# Fitting a nanobody to the helical face of ribosomal protein uL22

A lone phenylalanine supplies the only aromatic ring on a mostly helical surface of aliphatic, polar and charged side chains. That surface belongs to our target, large ribosomal subunit protein uL22 from Thiobacillus denitrificans.

Target sequence: MEVSAILRGTRLSAQKGRLVADQIRGLRVEKALNILAFSPKKGAGIIKKVLESAIANAEHNEGADIDALKVKTIYVDQGSVLKRFTARAKGRGNRISKPTCHITVTVGD

The binder is a nanobody (VHH) of 115 residues, starting from this sequence: QLQLVESGGGLVQAGGSMRLSCAASRNVGNMTNGWHRQAPGKQRELVAKILFRFPRYADSVKGRFTISRDNTKNTVYLQMNSLKVEDTAVYYCAARDGETDERYWGQGTQVTVSS

Predicted starting complex, target first:
Amino acid sequence: MEVSAILRGTRLSAQKGRLVADQIRGLRVEKALNILAFSPKKGAGIIKKVLESAIANAEHNEGADIDALKVKTIYVDQGSVLKRFTARAKGRGNRISKPTCHITVTVGD
Amino acid sequence: QLQLVESGGGLVQAGGSMRLSCAASRNVGNMTNGWHRQAPGKQRELVAKILFRFPRYADSVKGRFTISRDNTKNTVYLQMNSLKVEDTAVYYCAARDGETDERYWGQGTQVTVSS
């Protein structure tokens, strides 16, 4: 059985998201949650919420035993780039890119 | 290096309620915490466990028992409602370290449900 959760358009670069995703891919959800809970990286908090949603979906929809669940897949797709205009002296503005990503977490036994 | 001490057990009438407490010697919020029980002549069985905010219960206690955790007090609770004579057992607090798979057990507390 496999169950997924998706977070679309979160303010996090795909590269930074993938660094965190790589830490937990294939792990038991208990170990993955521990890694994410104590990681200082911004992406860890974001991914922890997505993983918790996948776990809740697995338990609610399939009656899954949390102890048997693993992070089967996790991937991070590049989302839209949020373009911001920041005014500067002398009338010229700077374009600031704010990357977003989509995070998909699949748990299963 | 982790000590678990159960309390709150005793004698209760069927249909009554009781709350068990498990004091941990250090923070256990990053572990799977649980309660097991062993009735006379039977093997120890899982009653309830909790990992972060995800509780799980044995079918025989669903809807009657609630596991919870207070990380500020390093304490795990088992609220037992609508108790039945078949709930009579020694109840053990347990913790499992998700990193090492090491298991820790308390000494147990007797719960006796009389009719």
């Amino acid at each position: 059985m496999e169950v997924s959760a998706i977070l679309r358009g979160t303010r996090l670069s795909a590269q930074k998201g993938r660094l965190v995703a790589d830490q937990i891919r294939g792990l038991r959800v208990e170990k993955a949650l521990n890694i994410l809970a104590f990681s200082p990286k911004k992406g860890a908090g974001i991914i922890k919420k997505v993983l918790e949603s996948a776990i809740a979906n697995a338990e609610h929809n399939e009656g899954a035993d949390i102890d048997a669940l693993k992070v089967k897949t996790i991937y991070v797709d590049q989302g839209s780039v949020l373009k911001r205009f920041t005014a500067r002296a002398k009338g010229r503005g700077n374009r600031i890119s704010k990357p977003t990503c989509h995070i998909t977490v699949t748990v299963g036994d | 290096q982790l000590q678990l001490v159960e309390s709150g057990g005793g004698l209760v009438q069927a249909g009554g309620s009781m709350r068990l407490s498990c004091a941990a010697s250090r923070n256990v919020g990053n572990m799977t915490n649980g309660w097991h029980r062993q009735a006379p002549g039977k093997q120890r069985e899982l009653v309830a466990k909790i990992l972060f905010r995800f509780p799980r219960y044995a079918d025989s206690v669903k809807g009657r028992f609630t596991i919870s955790r207070d990380n500020t007090k390093n304490t795990v609770y088992l609220q037992m409602n609508s108790l039945k004579v078949e709930d009579t057992a020694v109840y053990y607090c347990a913790a499992r370290d998700g990193e090492t798979d090491e298991r820790y057990w308390g000494q147990g507390t007797q719960v006796t449900v009389s009719s």

All structures and binding changes here come from a structure prediction model, not from measurement. Residues are numbered sequentially along each chain, not by an antibody scheme. Each design is made from, and compared with, the best so far, called the current lead.

## CDR2 and CDR3

We begin with P55V/R56S in CDR2. The starting nanobody cannot be placed reliably on the target, so its Pro55 and Arg56 have no known partners. Under these replacements, predicted affinity hardly moves. The placement stays uncertain, and the starting sequence remains the current lead.

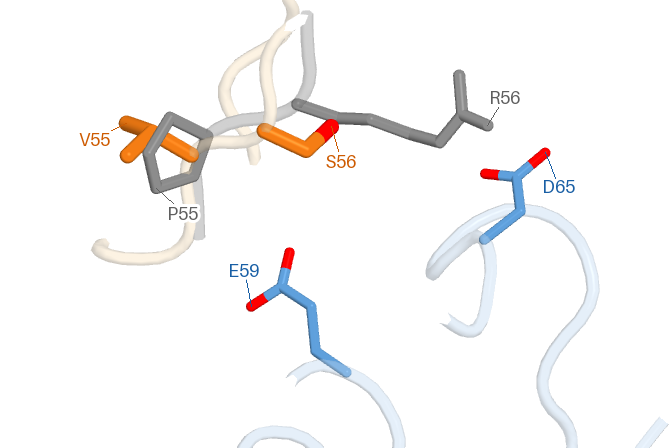
P55V and R56S near target Glu59 and Asp65, with old side chains in gray, new ones in orange and target residues in blue. Each close-up shows one of several predicted models, with close polar atoms joined by dashes; a bond that most other predictions lack is treated as absent in the text.

F54P exchanges a CDR2 aromatic ring, whose partners are likewise unknown, for proline. This variant has decreased predicted affinity relative to the current lead and is dropped. Proline offers less surface and restricts the backbone, but without a dependable pose either explanation is a guess.

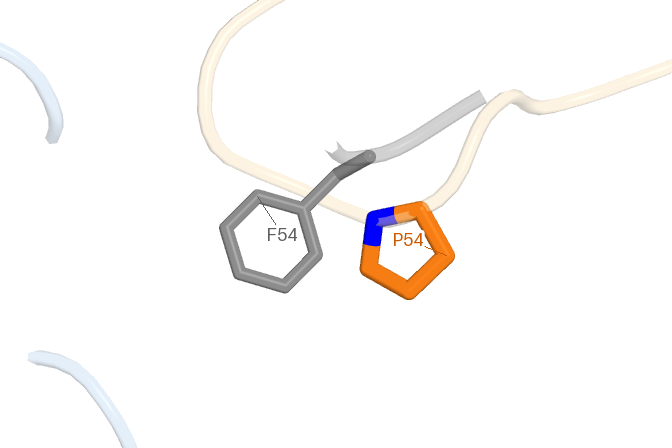
F54P, with the old binder laid onto the new pose and no target residue near enough to draw.

K49T/F52T/D97K puts threonines in CDR2 and reverses a charge in CDR3, again at positions with no assignable contacts. Were the binder to take these on, the expected result would be a loss of binding. The complex is still unresolved, so contacts cannot explain the loss, and none of the replacements is kept.

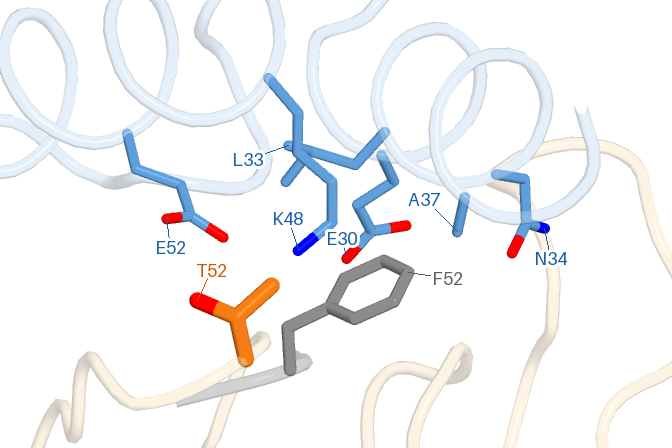
F52T among target Glu30, Leu33, Asn34, Ala37, Lys48 and Glu52.

R56K/G98A keeps a positive charge in CDR2 and adds a methyl group in CDR3, where neither old residue has a defined partner. Once the pair is in the sequence, modelled affinity is higher, and this becomes the current lead. A credible pose now appears: binder Lys56 lies against target Asp65 and forms a salt bridge with it, while binder Ala98 rests on target Glu30. Alanine may also stiffen its loop, but the credit cannot be divided.

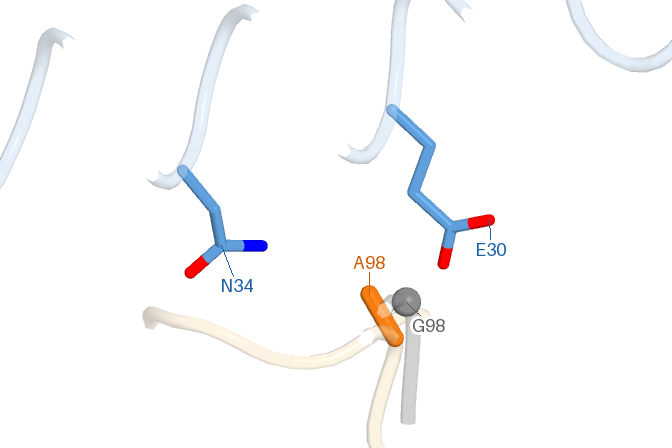
G98A beside target Glu30 and Asn34.

R96K alters CDR3, where binder Arg96 forms a salt bridge with target Glu30 while sitting near the like charge of target Arg28. Carrying R96K, the binder is essentially unchanged in predicted binding. Lysine reproduces both the attraction and the repulsion, which probably explains the tie, even though binder Leu51 gains contact with target Ile66. Arg96 stays.

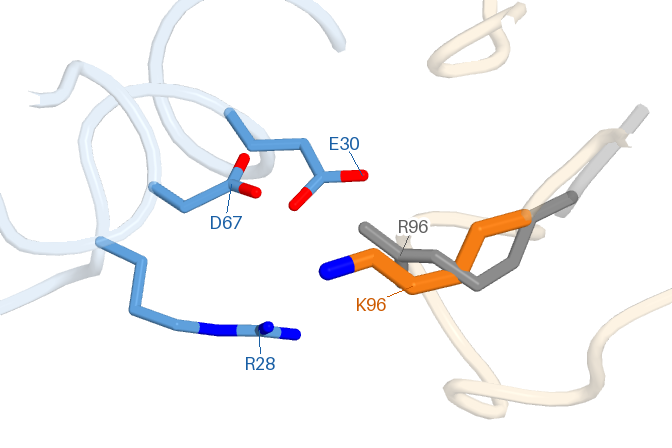
R96K with target Arg28, Glu30 and Asp67.

## CDR1 and its neighbouring loops

M31L changes a CDR1 methionine that has no consistent contact with the target. Under M31L, computed affinity stays about level. Leucine finds no steady partner either, and binder Lys56 loses its packing against target Asp65. The current lead keeps methionine.

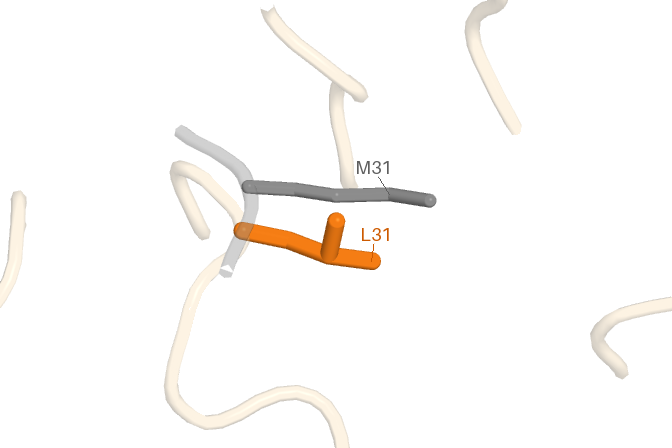
M31L, with no target residue close enough to be shown.

N30D/F52S/R53I changes three engaged binder residues. Asn30 makes a backbone hydrogen bond to target Asn34 and leans on target Phe38. Phe52 covers target Leu33, Asn34 and Ala37, and Arg53 both touches target Glu52 and forms a salt bridge with it. The variant shows increased predicted affinity and becomes the current lead.

Binder Ser52 keeps contact with target Leu33 and hydrogen bonds to target Glu52. However, binder Asp30 only grazes the target, Ile53 has no stable partner, and Lys56 loses packing against target Asp65. A small hydroxyl group may suit this partly charged spot better than a ring, but the replacements arrive together, and the contacts alone do not explain the gain.

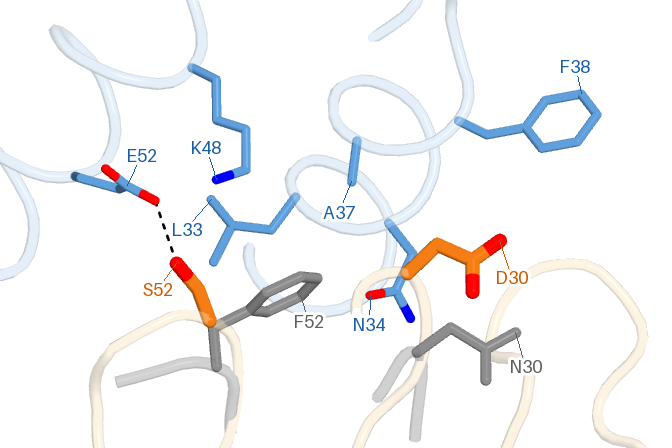
F52S and N30D with target Leu33, Asn34, Ala37, Phe38, Lys48 and Glu52.

D30A/F54A/E99F involves all three loops. Binder Asp30 brushes target Asn34, Ala37 and Phe38, binder Phe54 nestles against target Glu52, Ile55, Ala56 and Ile66, and binder Glu99 just reaches target Lys31 and Ile35. Were the binder to adopt this set, the predicted result would be a large loss of binding. The design no longer docks reliably and is discarded. Removing the well-packed ring is the likeliest cause, though it is not isolated here.

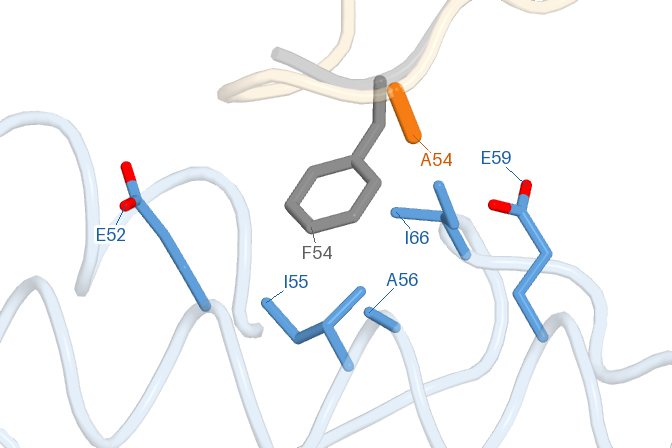
F54A, with the variant laid onto the earlier design's pose beside target Glu52, Ile55, Ala56, Glu59 and Ile66.

M31L returns in a background where binder Met31 lightly touches target Asn34. Once it is in the sequence, predicted affinity is higher, and the replacement is kept. Binder Leu31 now meets target Phe38, and binder Asp30 settles against target Ala37. The intervening replacements have plausibly shifted CDR1 so that leucine can reach the ring. A neutral result in one background need not hold in another.

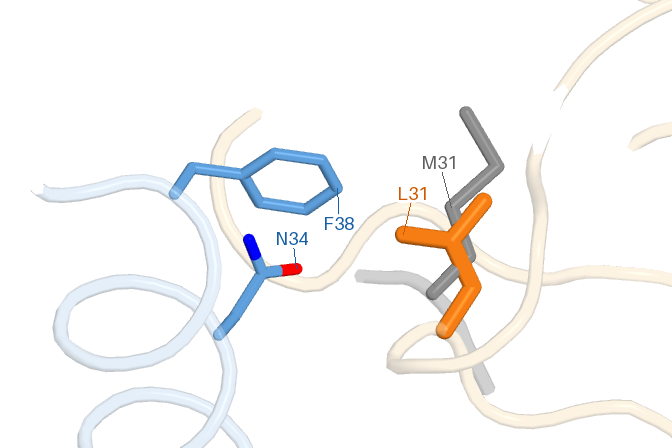
M31L next to target Asn34 and Phe38.

## CDR2 against the target helices

L51I concerns a binder leucine lying against target Glu30 and Ile66. Carrying isoleucine, the binder is improved in modelled binding and becomes the current lead. The partners are the same, so they do not explain the gain. Branching nearer the backbone may refine the fit or steady the loop.

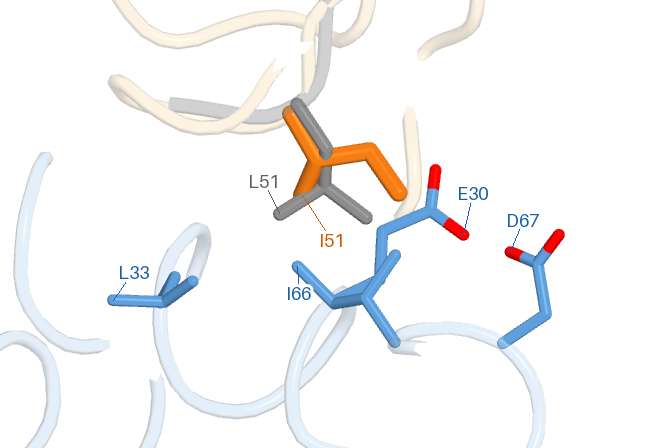
L51I among target Glu30, Leu33, Ile66 and Asp67.

S52V replaces the binder serine that touches target Leu33 and hydrogen bonds to target Glu52. Under S52V, predicted affinity moves sharply downward, so serine stays. Valine still reaches Leu33, but its side chain cannot hydrogen bond. Binder Phe54 also gains contact with Leu33, while binder Asp30 and Leu31 lose their packing against target Ala37 and Phe38, respectively.

The position probably favors a side chain that is both small and polar. Threonine has a hydroxyl but branches like valine, and it appeared in an earlier losing design, although with other replacements.

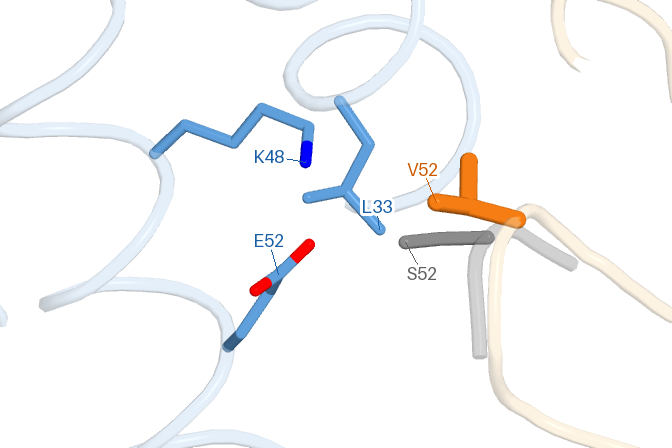
S52V with target Leu33, Lys48 and Glu52.

I53Y/F54W enlarges adjacent binder residues. Ile53 by now rests on target Glu52, and Phe54 sits against target Glu52, Ile55, Ala56 and Ile66. This variant has greatly decreased computed affinity relative to the current lead and is set aside. Both new rings keep the old partners, and Trp54 even adds a hydrogen bond to target Glu59. Yet binder Leu31 comes away from target Phe38, and binder Ser52 from target Leu33. The extra bulk may be levering other parts of the interface apart.

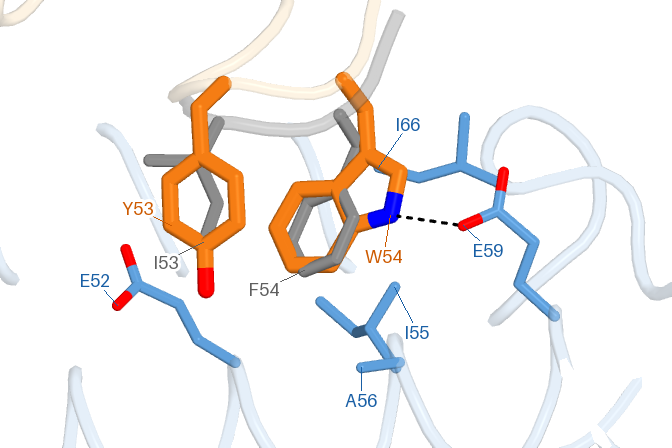
I53Y and F54W facing target Glu52, Ile55, Ala56, Glu59 and Ile66.

## The surfaces around target Ile35 and Ile55

E99V acts on the CDR3 glutamate, which at this point only skims target Asn34. Were the binder to take on E99V, the expected result would be an improvement in binding, so it joins the current lead. Binder Val99 lies against target Lys31 and Ile35. Binder Asp30 gains a backbone hydrogen bond to target Asn34, binder Ala98 shifts its packing from Asn34 to Lys31, and binder Leu31 loses target Phe38.

A compact nonpolar group probably suits Ile35 and the hydrocarbon stem of Lys31 better than a carboxylate does. Notice that a nearby lysine does not always call for an acid.

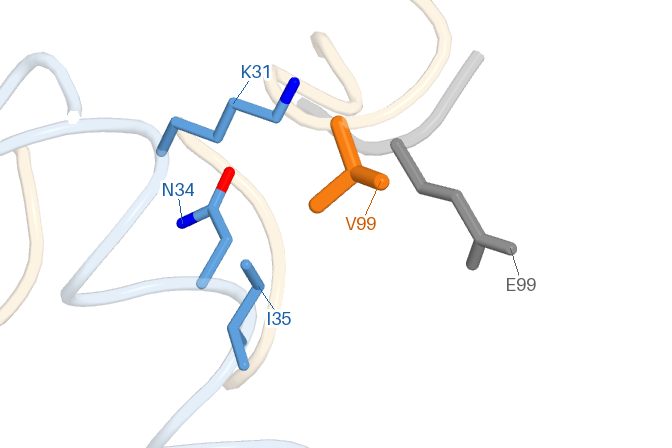
E99V beside target Lys31, Asn34 and Ile35.

D30L/F54W alters binder Asp30, which touches target Ala37 and Phe38 besides its backbone bond to Asn34, and binder Phe54, still seated on target Glu52, Ile55, Ala56 and Ile66. Once both replacements are in the sequence, predicted affinity is far lower, and neither is kept.

Leu30 retains the backbone bond and Phe38 but loses Ala37, while Trp54 keeps the old ring's partners. Binder Ser52 and Ile53 lose their packing against target Leu33 and Glu52, respectively, and binder Ala98 trades a backbone hydrogen bond to target Asn34 for one to target Arg28. Both tryptophan designs thus disturb Ser52, which suggests crowding, although tryptophan is never tested alone.

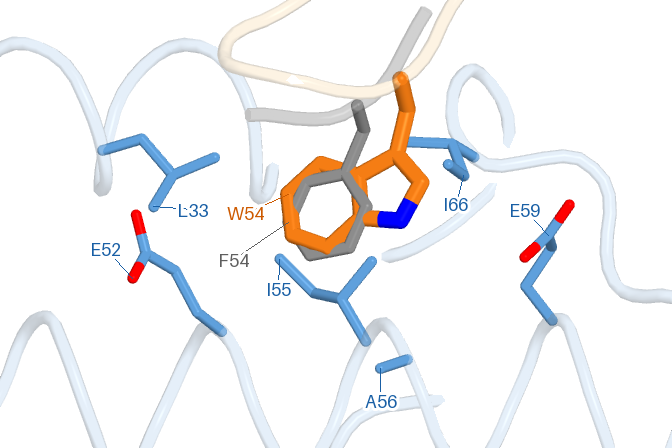
F54W with target Leu33, Glu52, Ile55, Ala56, Glu59 and Ile66.

F54L puts an aliphatic side chain in place of that same ring on target Glu52, Ile55, Ala56 and Ile66. Carrying it, the binder is severely impaired in predicted binding, and Phe54 stays. Leucine keeps the other partners but misses Ala56. Binder Asp30 loses its backbone bond to target Asn34, and binder Val99 loses target Lys31. New contacts from binder Ile51 to target Leu33 and from binder Lys56 to target Ile66 do not compensate. Hydrophobicity alone seems insufficient here, and the size and flatness of phenylalanine probably matter.

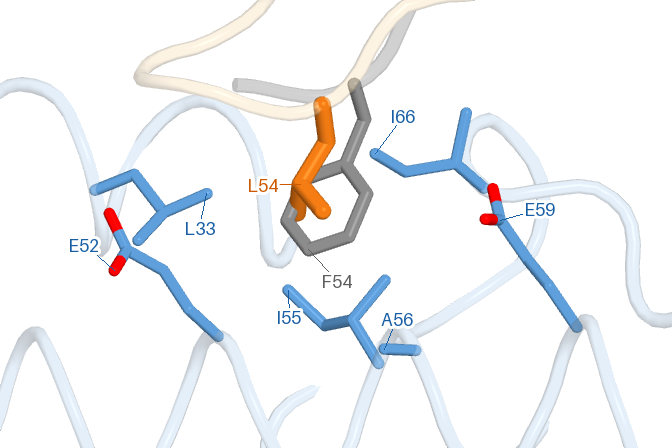
F54L among target Leu33, Glu52, Ile55, Ala56, Glu59 and Ile66.

V99I adds a carbon to the binder valine that contacts target Lys31 and Ile35. Under V99I, modelled affinity barely moves, and valine is retained. Isoleucine keeps Ile35 and exchanges Lys31 for target Asn34, while binder Lys56 gains packing against target Asp67. This looks like an even trade.

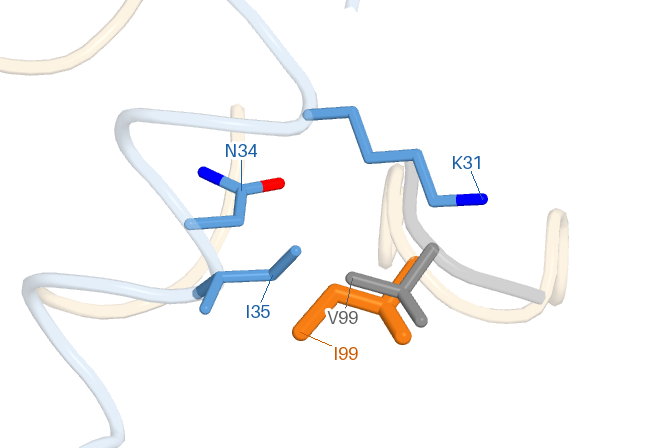
V99I near target Lys31, Asn34 and Ile35.

## The whole interface

The best design overall carries N30D/M31L/L51I/F52S/R53I/R56K/G98A/E99V. It is predicted to bind far better than the starting nanobody, and its interface is modelled with confidence.

Its sequence: QLQLVESGGGLVQAGGSMRLSCAASRNVGDLTNGWHRQAPGKQRELVAKIISIFPKYADSVKGRFTISRDNTKNTVYLQMNSLKVEDTAVYYCAARDAVTDERYWGQGTQVTVSS

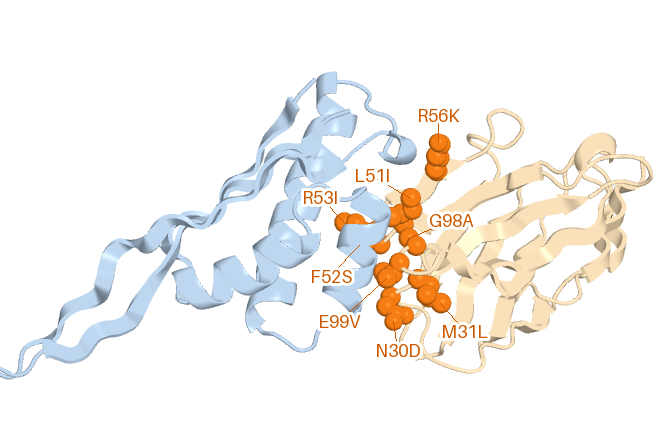
The whole final complex, with the target in pale blue, the binder in pale orange and side chains that differ from the start as orange spheres.

The predictions favor an interface built around CDR2. Binder position 54 calls for phenylalanine against target Glu52, Ile55, Ala56 and Ile66. Position 52 suits serine, which in the final model touches target Leu33 and hydrogen bonds to target Lys48 and Glu52. Isoleucine is preferred to leucine at position 51, against target Glu30 and Ile66.

Around this core, positive binder side chains meet target acids: Lys49 pairs with Asp67, Lys56 with Asp65 and Asp67, and Arg96 with Glu30, where lysine does about as well. In CDR3, the predictions favor compact nonpolar residues, with Ala98 against target Glu30 and Lys31, and valine or isoleucine at position 99 against target Ile35.

In CDR1, binder Asp30 lies on target Ala37 and Phe38 and, like Ala98, makes a backbone hydrogen bond to target Asn34. Binder Thr32 hydrogen bonds to target Glu30. The benefit of binder Leu31 depends on its background, and it has no steady contact in the final model.

The changes to avoid, by these predictions, are valine at binder position 52 and departures from phenylalanine at position 54. Every design with a smaller or larger residue at 54 fares worse, though only proline and leucine are tested alone.